Client: The target is the ferrous iron transporter FeoA-like domain-containing protein from the Terrabacteria group: MMRLEEPVDLLDGQPGTSYVIERIVTSDTAMDSFLLRLGAYPGERITLVSKKRRACIVVVKNPRYSLGANLARAVFVRPCRWLAEPGFP

The starting antibody Fv is: VH: EVQLVESGGGLVQPGGSLRLSCAASGFTFSTSAMHWVRQAPGQGLEWVAYIQVIGGYTSYADSVKGRFTISADTSKNTAYLQMNSLRAEDTAVYYCAREISVRTGSRYAIALAYWGQGTLVTVSS VL: DIQMTQSPSSLSASVGDRVTITCRASQSIGNYLAWYQQKPGKAPKLLIYSASSLQSGVPSRFSGSRSGTDFTLTISSLQPEDFATYYCQQPMFLDTPSTFGQGTKVEIK

Modelled complex:
């Protein structure tokens, strides 16, 4: 039986992995607005470059962003079928 | 108070077209995900389509793919289902529903917490 | 696609009975499952989300549980207003269309 990969929030993601955003889960309209401005909405690709103490470094649509822990926890992701982003050791 | 009101149902011939509307109020429409779910007479529920309003990501059941188009207009707080090439088996009550997403510990949940009253589409000669 | 198989398709029970409805997913879906109640002529009403979490305003006699790919809706003491059809649903994922079970009609004797 094939297992569906369960989405994780981005803070629990693996550095160097490209994901597809499954859902944004927050009750805070300011977070919604911020993520929308980055183009971080369901169906978009997001790459987790690295984790810092209080932030995740991500790539969305090309620019790098620093997402604080609260924002990163609002972004639920699943691994991309396409895994070819070499250079994120 | 969340309200969803479907309209646009009616009688249509096979091969015809019809557009359903779902007027929404009482919540932030632009950041919502909206669904269409149908129920043929005497039958169970069948998921039809979904739109993430902002960003425009859509998905369709295989039974309607290529014939139906879900869309949304944030200036009118309204979701639509454009139904083309209609068949007798498309006869059903069509509900629109608003998805909720809720954090559950380290995961999240999705459910259709708000539903409209439904609008009947009859496809018959 | 993920198929949701509900059983039984219908049942009859008396007020006060414990009622159990089962839904089986064709593959692992974690806790991503919702239960709905539908009364004749009305839209469905959400009862349970995330397999076991009770929606606000739903009586505590309703409960949900999961064992692997098997999900159970339980009504601990059936009431006259619980006459309805019940559906399970695995919710939409980006790569996987949402699906409902076939439904279970609960009739009060």
């Amino acid at each position: 039986m094939m297992r569906l990969e369960e989405p994780v929030d981005l803070l629990d993601g693996q550095p160097g992995t490209s994901y597809v955003i499954e859902r944004i889960v927050t009750s805070d309209t300011a977070m919604d607005s911020f993520l929308l401005r980055l183009g971080a909405y369901p169906g978009e690709r997001i790459t987790l470059v690295s984790k810092k103490r209080r932030a995740c470094i991500v790539v969305v649509k090309n620019p790098r962003y620093s997402l604080g822990a609260n924002l990163a926890r609002a972004v639920f992701v699943r691994p991309c079928r396409w895994l070819a982003e070499p250079g994120f050791p | 108070e969340v309200q969803l009101v479907e309209s646009g149902g009616g009688l249509v011939q096979p091969g015809g077209s019809l557009r359903l509307s779902c007027a929404a109020s009482g919540f932030t429409f632009s950041t919502s995900a909206m669904h269409w779910v149908r129920q043929a007479p005497g039958q169970g529920l069948e998921w039809v389509a979904y739109i993430q309003v902002i960003g425009g990501y859509t998905s369709y059941a295989d039974s309607v793919k290529g014939r139906f188009t879900i869309s949304a207009d944030t200036s009118k707080n309204t979701a639509y289902l454009q139904m083309n090439s209609l068949r007798a088996e498309d006869t059903a009550v069509y509900y629109c529903a608003r998805e909720i997403s809720v954090r559950t510990g380290s995961r999240y949940a999705i459910a259709l917490a708000y539903w409209g009253q439904g609008t009947l589409v009859t496809v018959s000669s | 696609d993920i198929q949701m198989t509900q059983s039984p398709s219908s049942l009859s029970a008396s007020v006060g009975d414990r009622v159990t409805i089962t839904c089986r997913a064709s593959q692992s879906i974690g806790n991503y499952l919702a239960w709905y109640q539908q009364k004749p002529g009305k839209a469905p009403k959400l009862l349970i989300y995330s397999a076991s979490s009770l929606q606000s305003g739903v009586p505590s006699r309703f409960s949900g549980s999961r064992s692997g790919t098997d999900f159970t809706l339980t009504i601990s003491s059936l009431q006259p207003e619980d006459f309805a059809t019940y559906y399970c649903q695995q919710p939409m994922f980006l790569d996987t269309p949402s699906t409902f079970g076939q439904g279970t009609k609960v009739e009060i004797k």

Consultant: Every structure and every effect on binding here is a computed prediction, not a measurement.

Client: With each chain numbered sequentially, would heavy S101D be considered an affinity-maturing change?

Consultant: No, it is predicted to erode affinity severely. Heavy S101 in CDR-H3 rests against target V25, and with aspartate there the antibody has no reliable placement. A likely reason is the cost of burying a charge beside a hydrophobic side chain. The starting design remains the baseline.

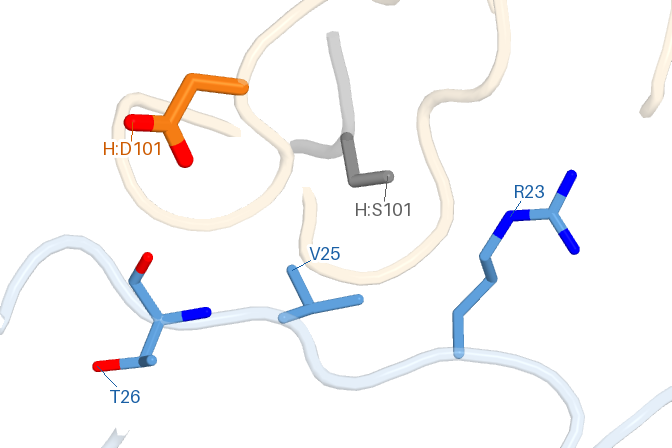
Heavy S101D is overlaid on the baseline near target R23, V25 and T26, with the old side chain gray, the new one orange and target residues blue. Only one of the repeated predictions is pictured each time, with dashes for its possible hydrogen bonds; the text follows the consensus of the predictions, so the two can differ.

Client: Briefly: light F93E and binding?

Consultant: It greatly impairs predicted binding. This CDR-L3 phenylalanine lies against target L4, P7 and E22, and the variant yields no convincing complex. Glutamate probably gives up hydrophobic packing while bringing a like charge toward target E22.

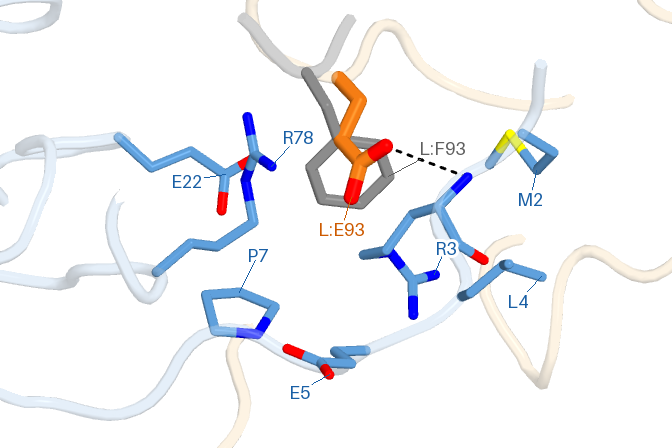
Light F93E is shown with target residues including L4, P7 and E22.

Client: Would you expect heavy R103L to loosen this binder's hold on the target?

Consultant: Yes, the modelled hold loosens sharply. Heavy R103 in CDR-H3 forms a salt bridge with target D9, leans on F76 and hydrogen-bonds to the backbone of R73, despite that residue's like charge. Leucine can supply neither polar interaction, which may be why no dependable arrangement emerges.

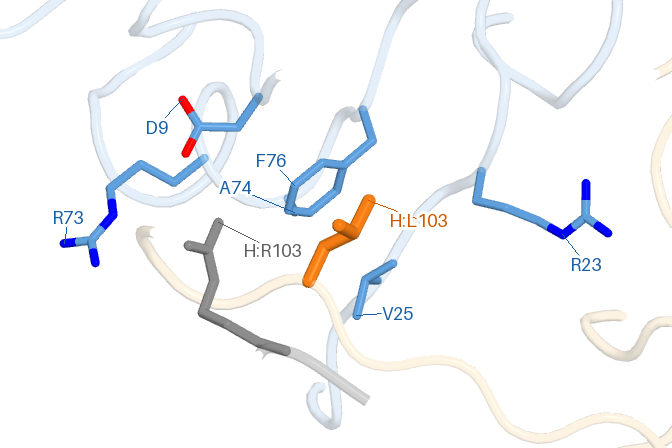
Heavy R103L is overlaid on the baseline near target D9, R73 and F76.

Client: Does heavy Y50M mature affinity?

Consultant: No, predicted affinity falls a long way. Heavy Y50 in CDR-H2 sits against target R23, and the variant's position is uncertain. A flat aromatic ring presumably supports the arginine better than flexible methionine does.

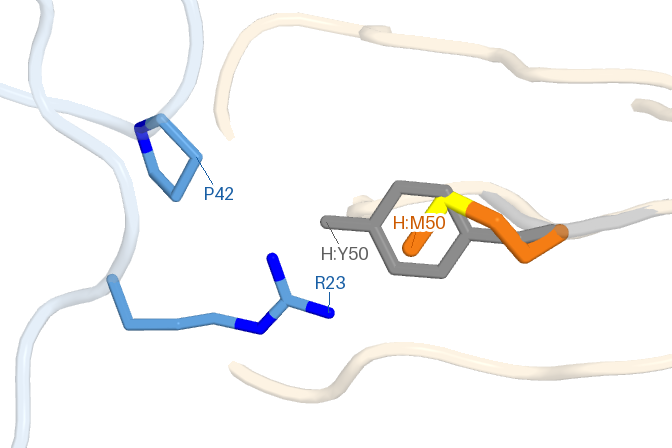
Heavy Y50M is superimposed on the baseline beside target R23 and P42.

Client: What does heavy G55V do to binding?

Consultant: It badly impairs computed binding. Heavy G55 in CDR-H2 only grazes target Y41, so its contacts don't explain why the variant cannot be placed with confidence. The loop may need glycine's small size or backbone freedom.

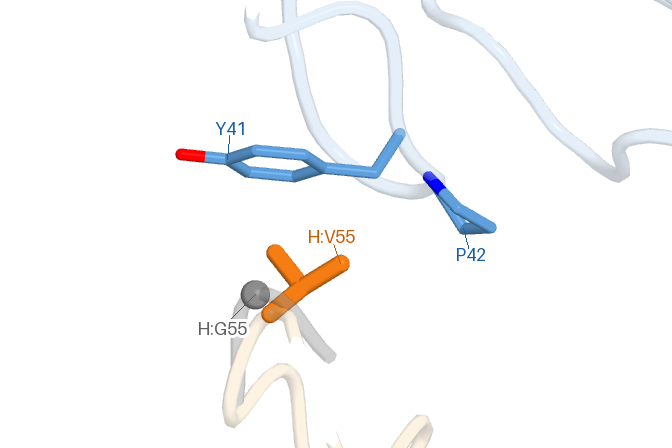
Heavy G55V is overlaid on the baseline next to target Y41 and P42.

Client: Would light Y32P loosen the hold?

Consultant: No, the predicted hold is about the same. The CDR-L1 tyrosine lies against target E6 and P7, while proline makes no consistent contact. That packing appears dispensable in this variant, but with no gain the change is not kept.

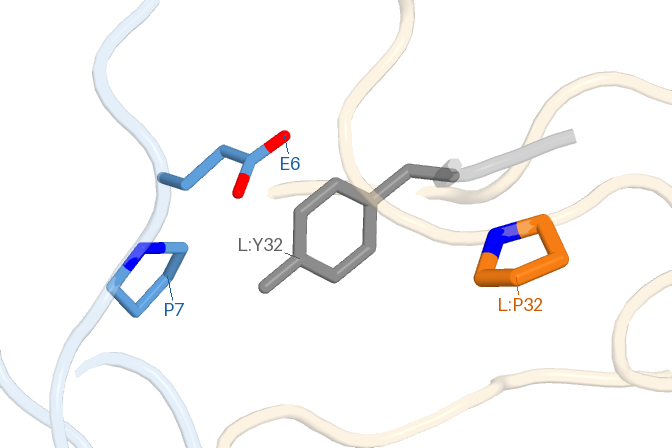
Light Y32P is shown beside target E6 and P7.

Client: Would heavy E99R/light S28A count as affinity-maturing?

Consultant: No, the pair erodes predicted affinity severely. Heavy E99 in CDR-H3 forms a salt bridge with target R23, whereas light S28 in CDR-L1 just brushes target L4. The variant has no clear binding mode. Setting arginine against arginine is the likelier cause, though neither change appears alone.

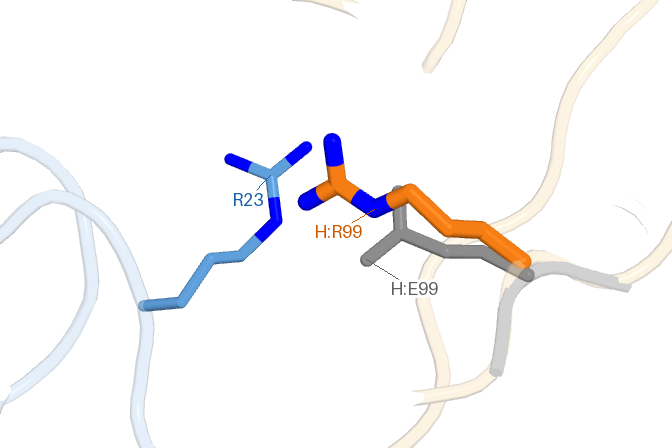
Heavy E99R is superimposed on the baseline beside target R23.

Client: In short, light L94A and binding?

Consultant: It impairs predicted binding. Light L94 in CDR-L3 presses against target E22 and hydrogen-bonds to it through its own backbone. Alanine only skims target E22 and R78, suggesting that a larger side chain helps seat the loop. Elsewhere, heavy Y50 gains a hydrogen bond to target R23 and light I2 meets target L4, without making up the loss.

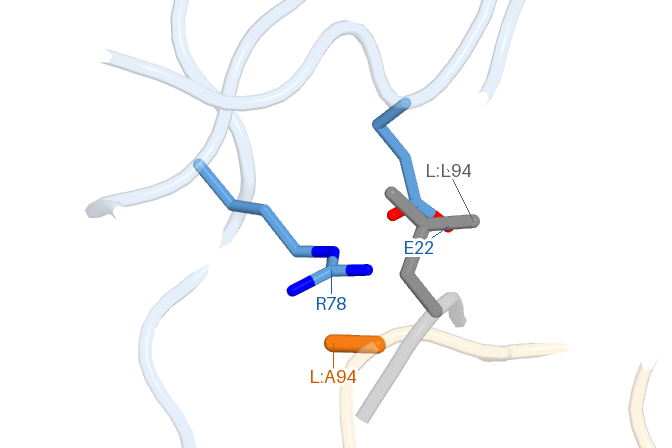
Light L94A is shown near target E22 and R78, with the baseline laid onto the variant's pose.

Client: Do you expect heavy V102P to weaken the grip?

Consultant: No, the modelled grip is essentially unchanged. This CDR-H3 valine hardly reaches target V25, and proline has no lasting contact. Heavy Y57 picks up packing with target P42, and heavy S106 a backbone-to-backbone hydrogen bond with target D9, but these bring no clear benefit. The baseline stays.

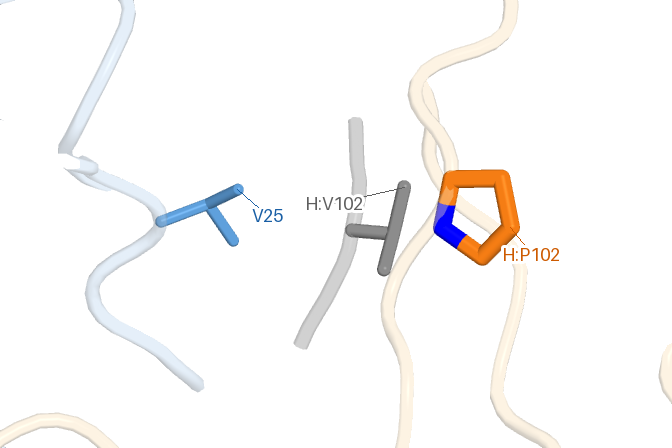
Heavy V102P is shown beside target V25.

Client: Is heavy Y57F/Y108G an affinity-maturing pair?

Consultant: No, computed affinity drops steeply. Heavy Y57 in CDR-H2 touches target G43, while heavy Y108 in CDR-H3 spans target P7, R23, V25 and F76. No trustworthy complex emerges. Losing a whole side chain plausibly costs more than losing a hydroxyl, but the two effects are not separated.

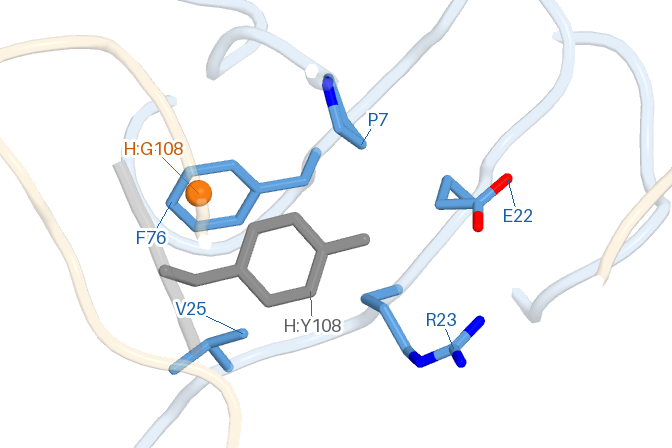
Heavy Y108G is shown among target P7, E22, R23, V25 and F76.

Client: How about heavy S101Y/Y108G and binding?

Consultant: Predicted binding is greatly impaired. Both original residues contact target V25, and the variant's placement is unresolved. Tyrosine might crowd heavy position 101, glycine might leave a hollow at heavy 108, or both.

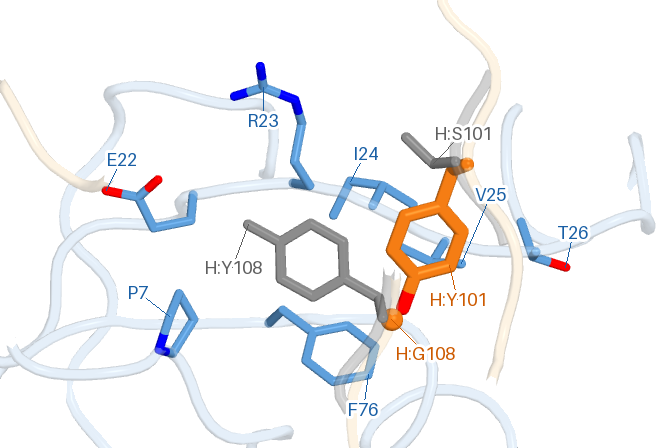
Heavy S101Y/Y108G is overlaid on the baseline near target P7, R23, V25 and F76.

Client: Would heavy R103Y/R107K loosen the hold?

Consultant: Yes, it is expected to loosen a great deal. These CDR-H3 arginines form salt bridges with target D9 and E6, respectively, and their replacements' contacts cannot be assigned reliably. Tyrosine removes a positive charge from an acidic patch, while lysine keeps one with different reach and geometry. Either could contribute.

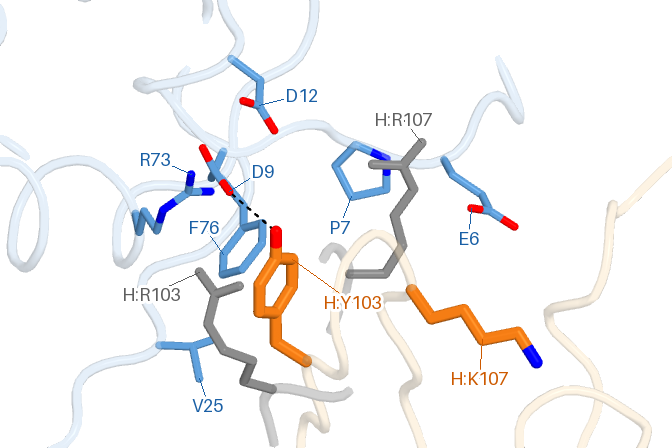
Heavy R103Y/R107K is shown with target E6, D9, R73 and F76.

Client: Would you call heavy Y50D affinity-maturing?

Consultant: No, it erodes modelled affinity severely. Aspartate could in principle pair with target R23, where the tyrosine rests, yet no credible pose results. Since methionine also fares poorly, the ring's shape seems to offer something that neither negative charge nor hydrophobicity alone replaces.

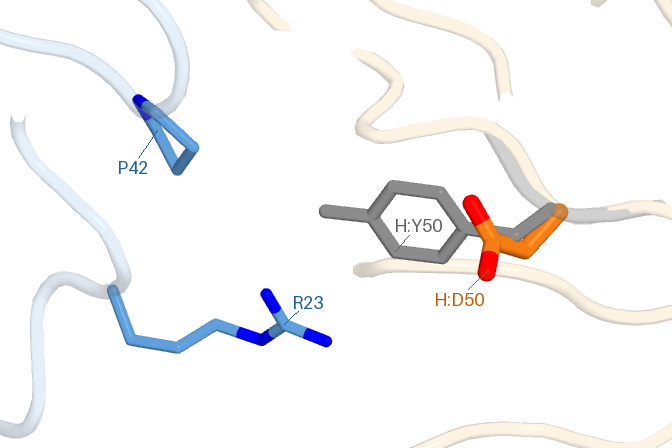
Heavy Y50D is superimposed on the baseline near target R23 and P42.

Client: Briefly: heavy Q52F/I54G and binding?

Consultant: The prediction is a large impairment. In CDR-H2, heavy Q52 meets target P42 and heavy I54 meets target L36. The variant settles into no definite position. Added bulk at the first site or lost hydrophobic contact at the second could be responsible.

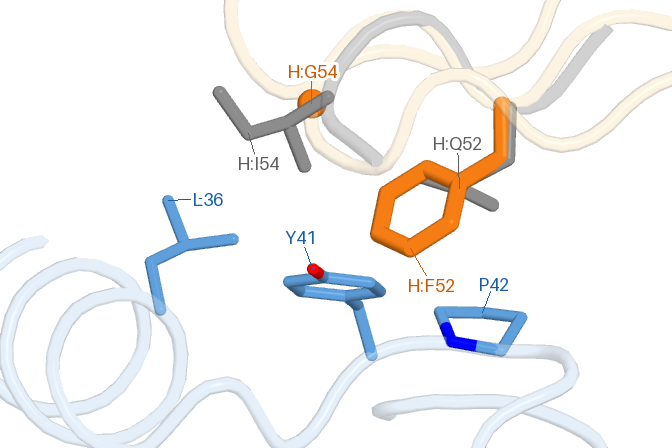
Heavy Q52F/I54G is overlaid on the baseline beside target L36, Y41 and P42.

Client: Should light Y32I slacken the hold?

Consultant: Yes, the predicted hold loosens. Isoleucine keeps the tyrosine's contact with target E6 but loses P7. Meanwhile, light I2 gains packing with target L4, and the backbone of light N31 hydrogen-bonds to target E6. These contacts don't explain the result, since proline loses more at this position and is tolerated.

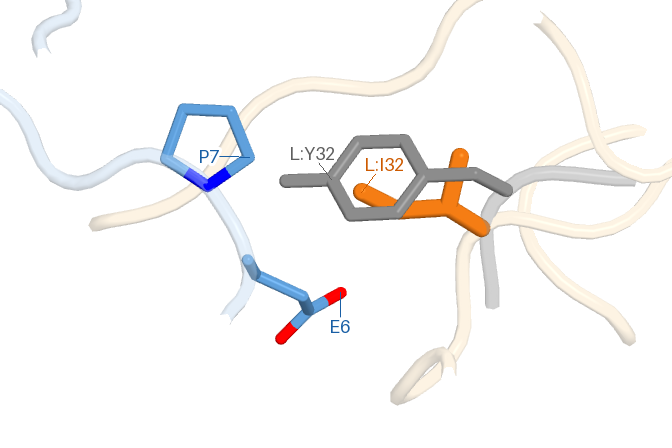
Light Y32I is shown next to target E6 and P7.

Client: Would light G30Y be considered an affinity-maturing change?

Consultant: Yes, it is predicted to mature affinity. The CDR-L1 glycine scarcely reaches target E6, whereas tyrosine lies along target E5 and E6 and hydrogen-bonds to the backbone of L4 and E6. Heavy R107 also gains packing with target E6, and light Q27 bonds to the backbone of target L4, although heavy T31 loses touch with target D32. The ring seems to fill unused space along the target's N-terminal stretch. This variant becomes the baseline.

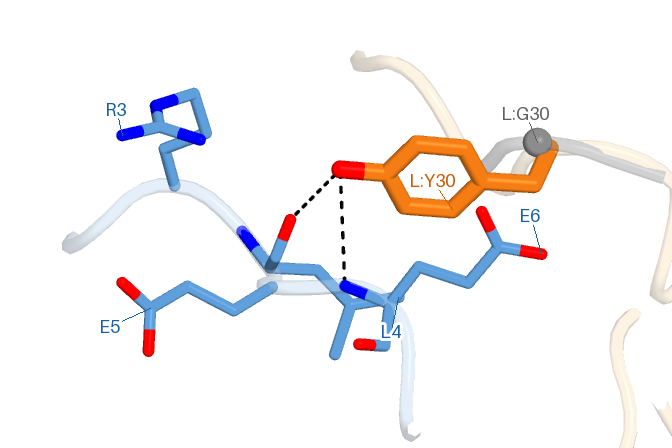
Light G30Y is shown alongside target R3, L4, E5 and E6.

Client: On that baseline, what does heavy S101Y/R103T do to binding?

Consultant: It impairs predicted binding drastically. Heavy S101 normally touches target V25, and heavy R103 engages target D9, R73 and F76. The variant's pose is too uncertain to describe. Threonine cannot form the salt bridge and tyrosine may be too bulky, but their shares are unknown. The baseline keeps only light G30Y.

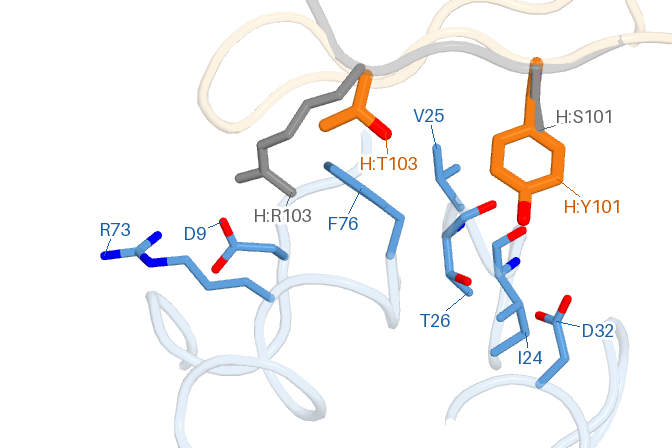
Heavy S101Y/R103T is overlaid on the baseline near target D9, V25, R73 and F76.

Client: Would you expect heavy Y108P/light L94I to loosen the hold?

Consultant: No, the pair tightens the modelled hold. Heavy P108 retains the tyrosine's packing with target P7 and F76 but gives up R23 and V25. Light I94 keeps the leucine's backbone hydrogen bond to target E22 and its baseline packing with E22 and P42. It adds contact with target G43 and a backbone hydrogen bond to target R78. Heavy T31 regains target D32, while heavy S101 loses target V25.

Isoleucine's branching may fit better, and proline may stiffen CDR-H3, but neither can take the credit alone. Both are carried forward.

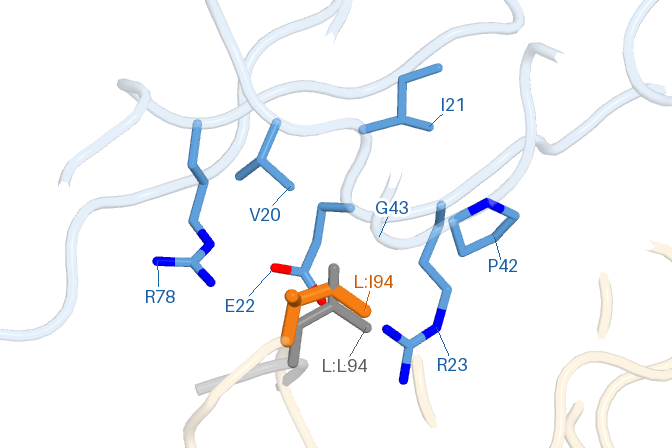
Light L94I is shown with target residues including E22, P42, G43 and R78.

Client: Which design is best overall?

Consultant: The one carrying heavy Y108P and light G30Y/L94I. It is predicted to bind far better than the starting design, with a confidently modelled interface: VH: EVQLVESGGGLVQPGGSLRLSCAASGFTFSTSAMHWVRQAPGQGLEWVAYIQVIGGYTSYADSVKGRFTISADTSKNTAYLQMNSLRAEDTAVYYCAREISVRTGSRPAIALAYWGQGTLVTVSS VL: DIQMTQSPSSLSASVGDRVTITCRASQSIYNYLAWYQQKPGKAPKLLIYSASSLQSGVPSRFSGSRSGTDFTLTISSLQPEDFATYYCQQPMFIDTPSTFGQGTKVEIK

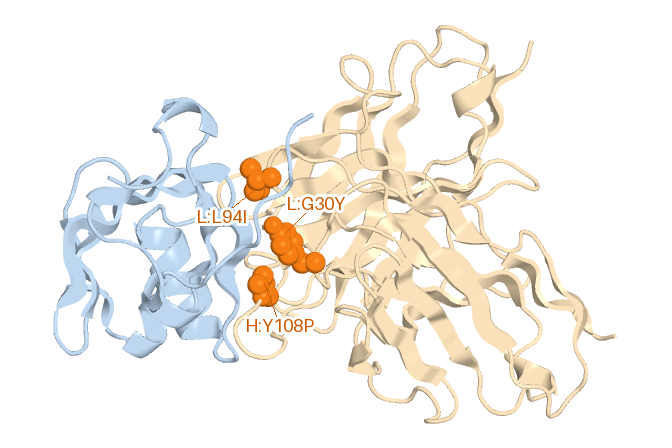
The whole final complex is shown with the target pale blue, the binder pale orange and side chains that differ from the start as orange spheres.

Client: What does this target want from a binder?

Consultant: The predictions favor matched charges in CDR-H3: heavy E99 opposite target R23, and heavy R103 and R107 opposite target D9 and E6. Of these, only heavy R103 is supported by a single change.

Along the target's N-terminal stretch from L4 to P7, they favor aromatic side chains at light 30 and 93. Near target E22, P42 and G43, light 94 does better with a branched hydrophobic residue than with alanine. The best combination has isoleucine there, together with proline at heavy 108 against target P7 and F76. In CDR-H2, they favor keeping heavy Y50 and G55, although neither is a prominent final contact, and more tentatively heavy Q52 and I54.

They argue against acidic residues at heavy 50, heavy 101 or light 93, against isoleucine at light 32, and against removing the charge at heavy 103. Charge reversal at heavy 99, tyrosine at heavy 101 and glycine at heavy 54 or 108 also look unfavorable, though that evidence comes only from paired changes.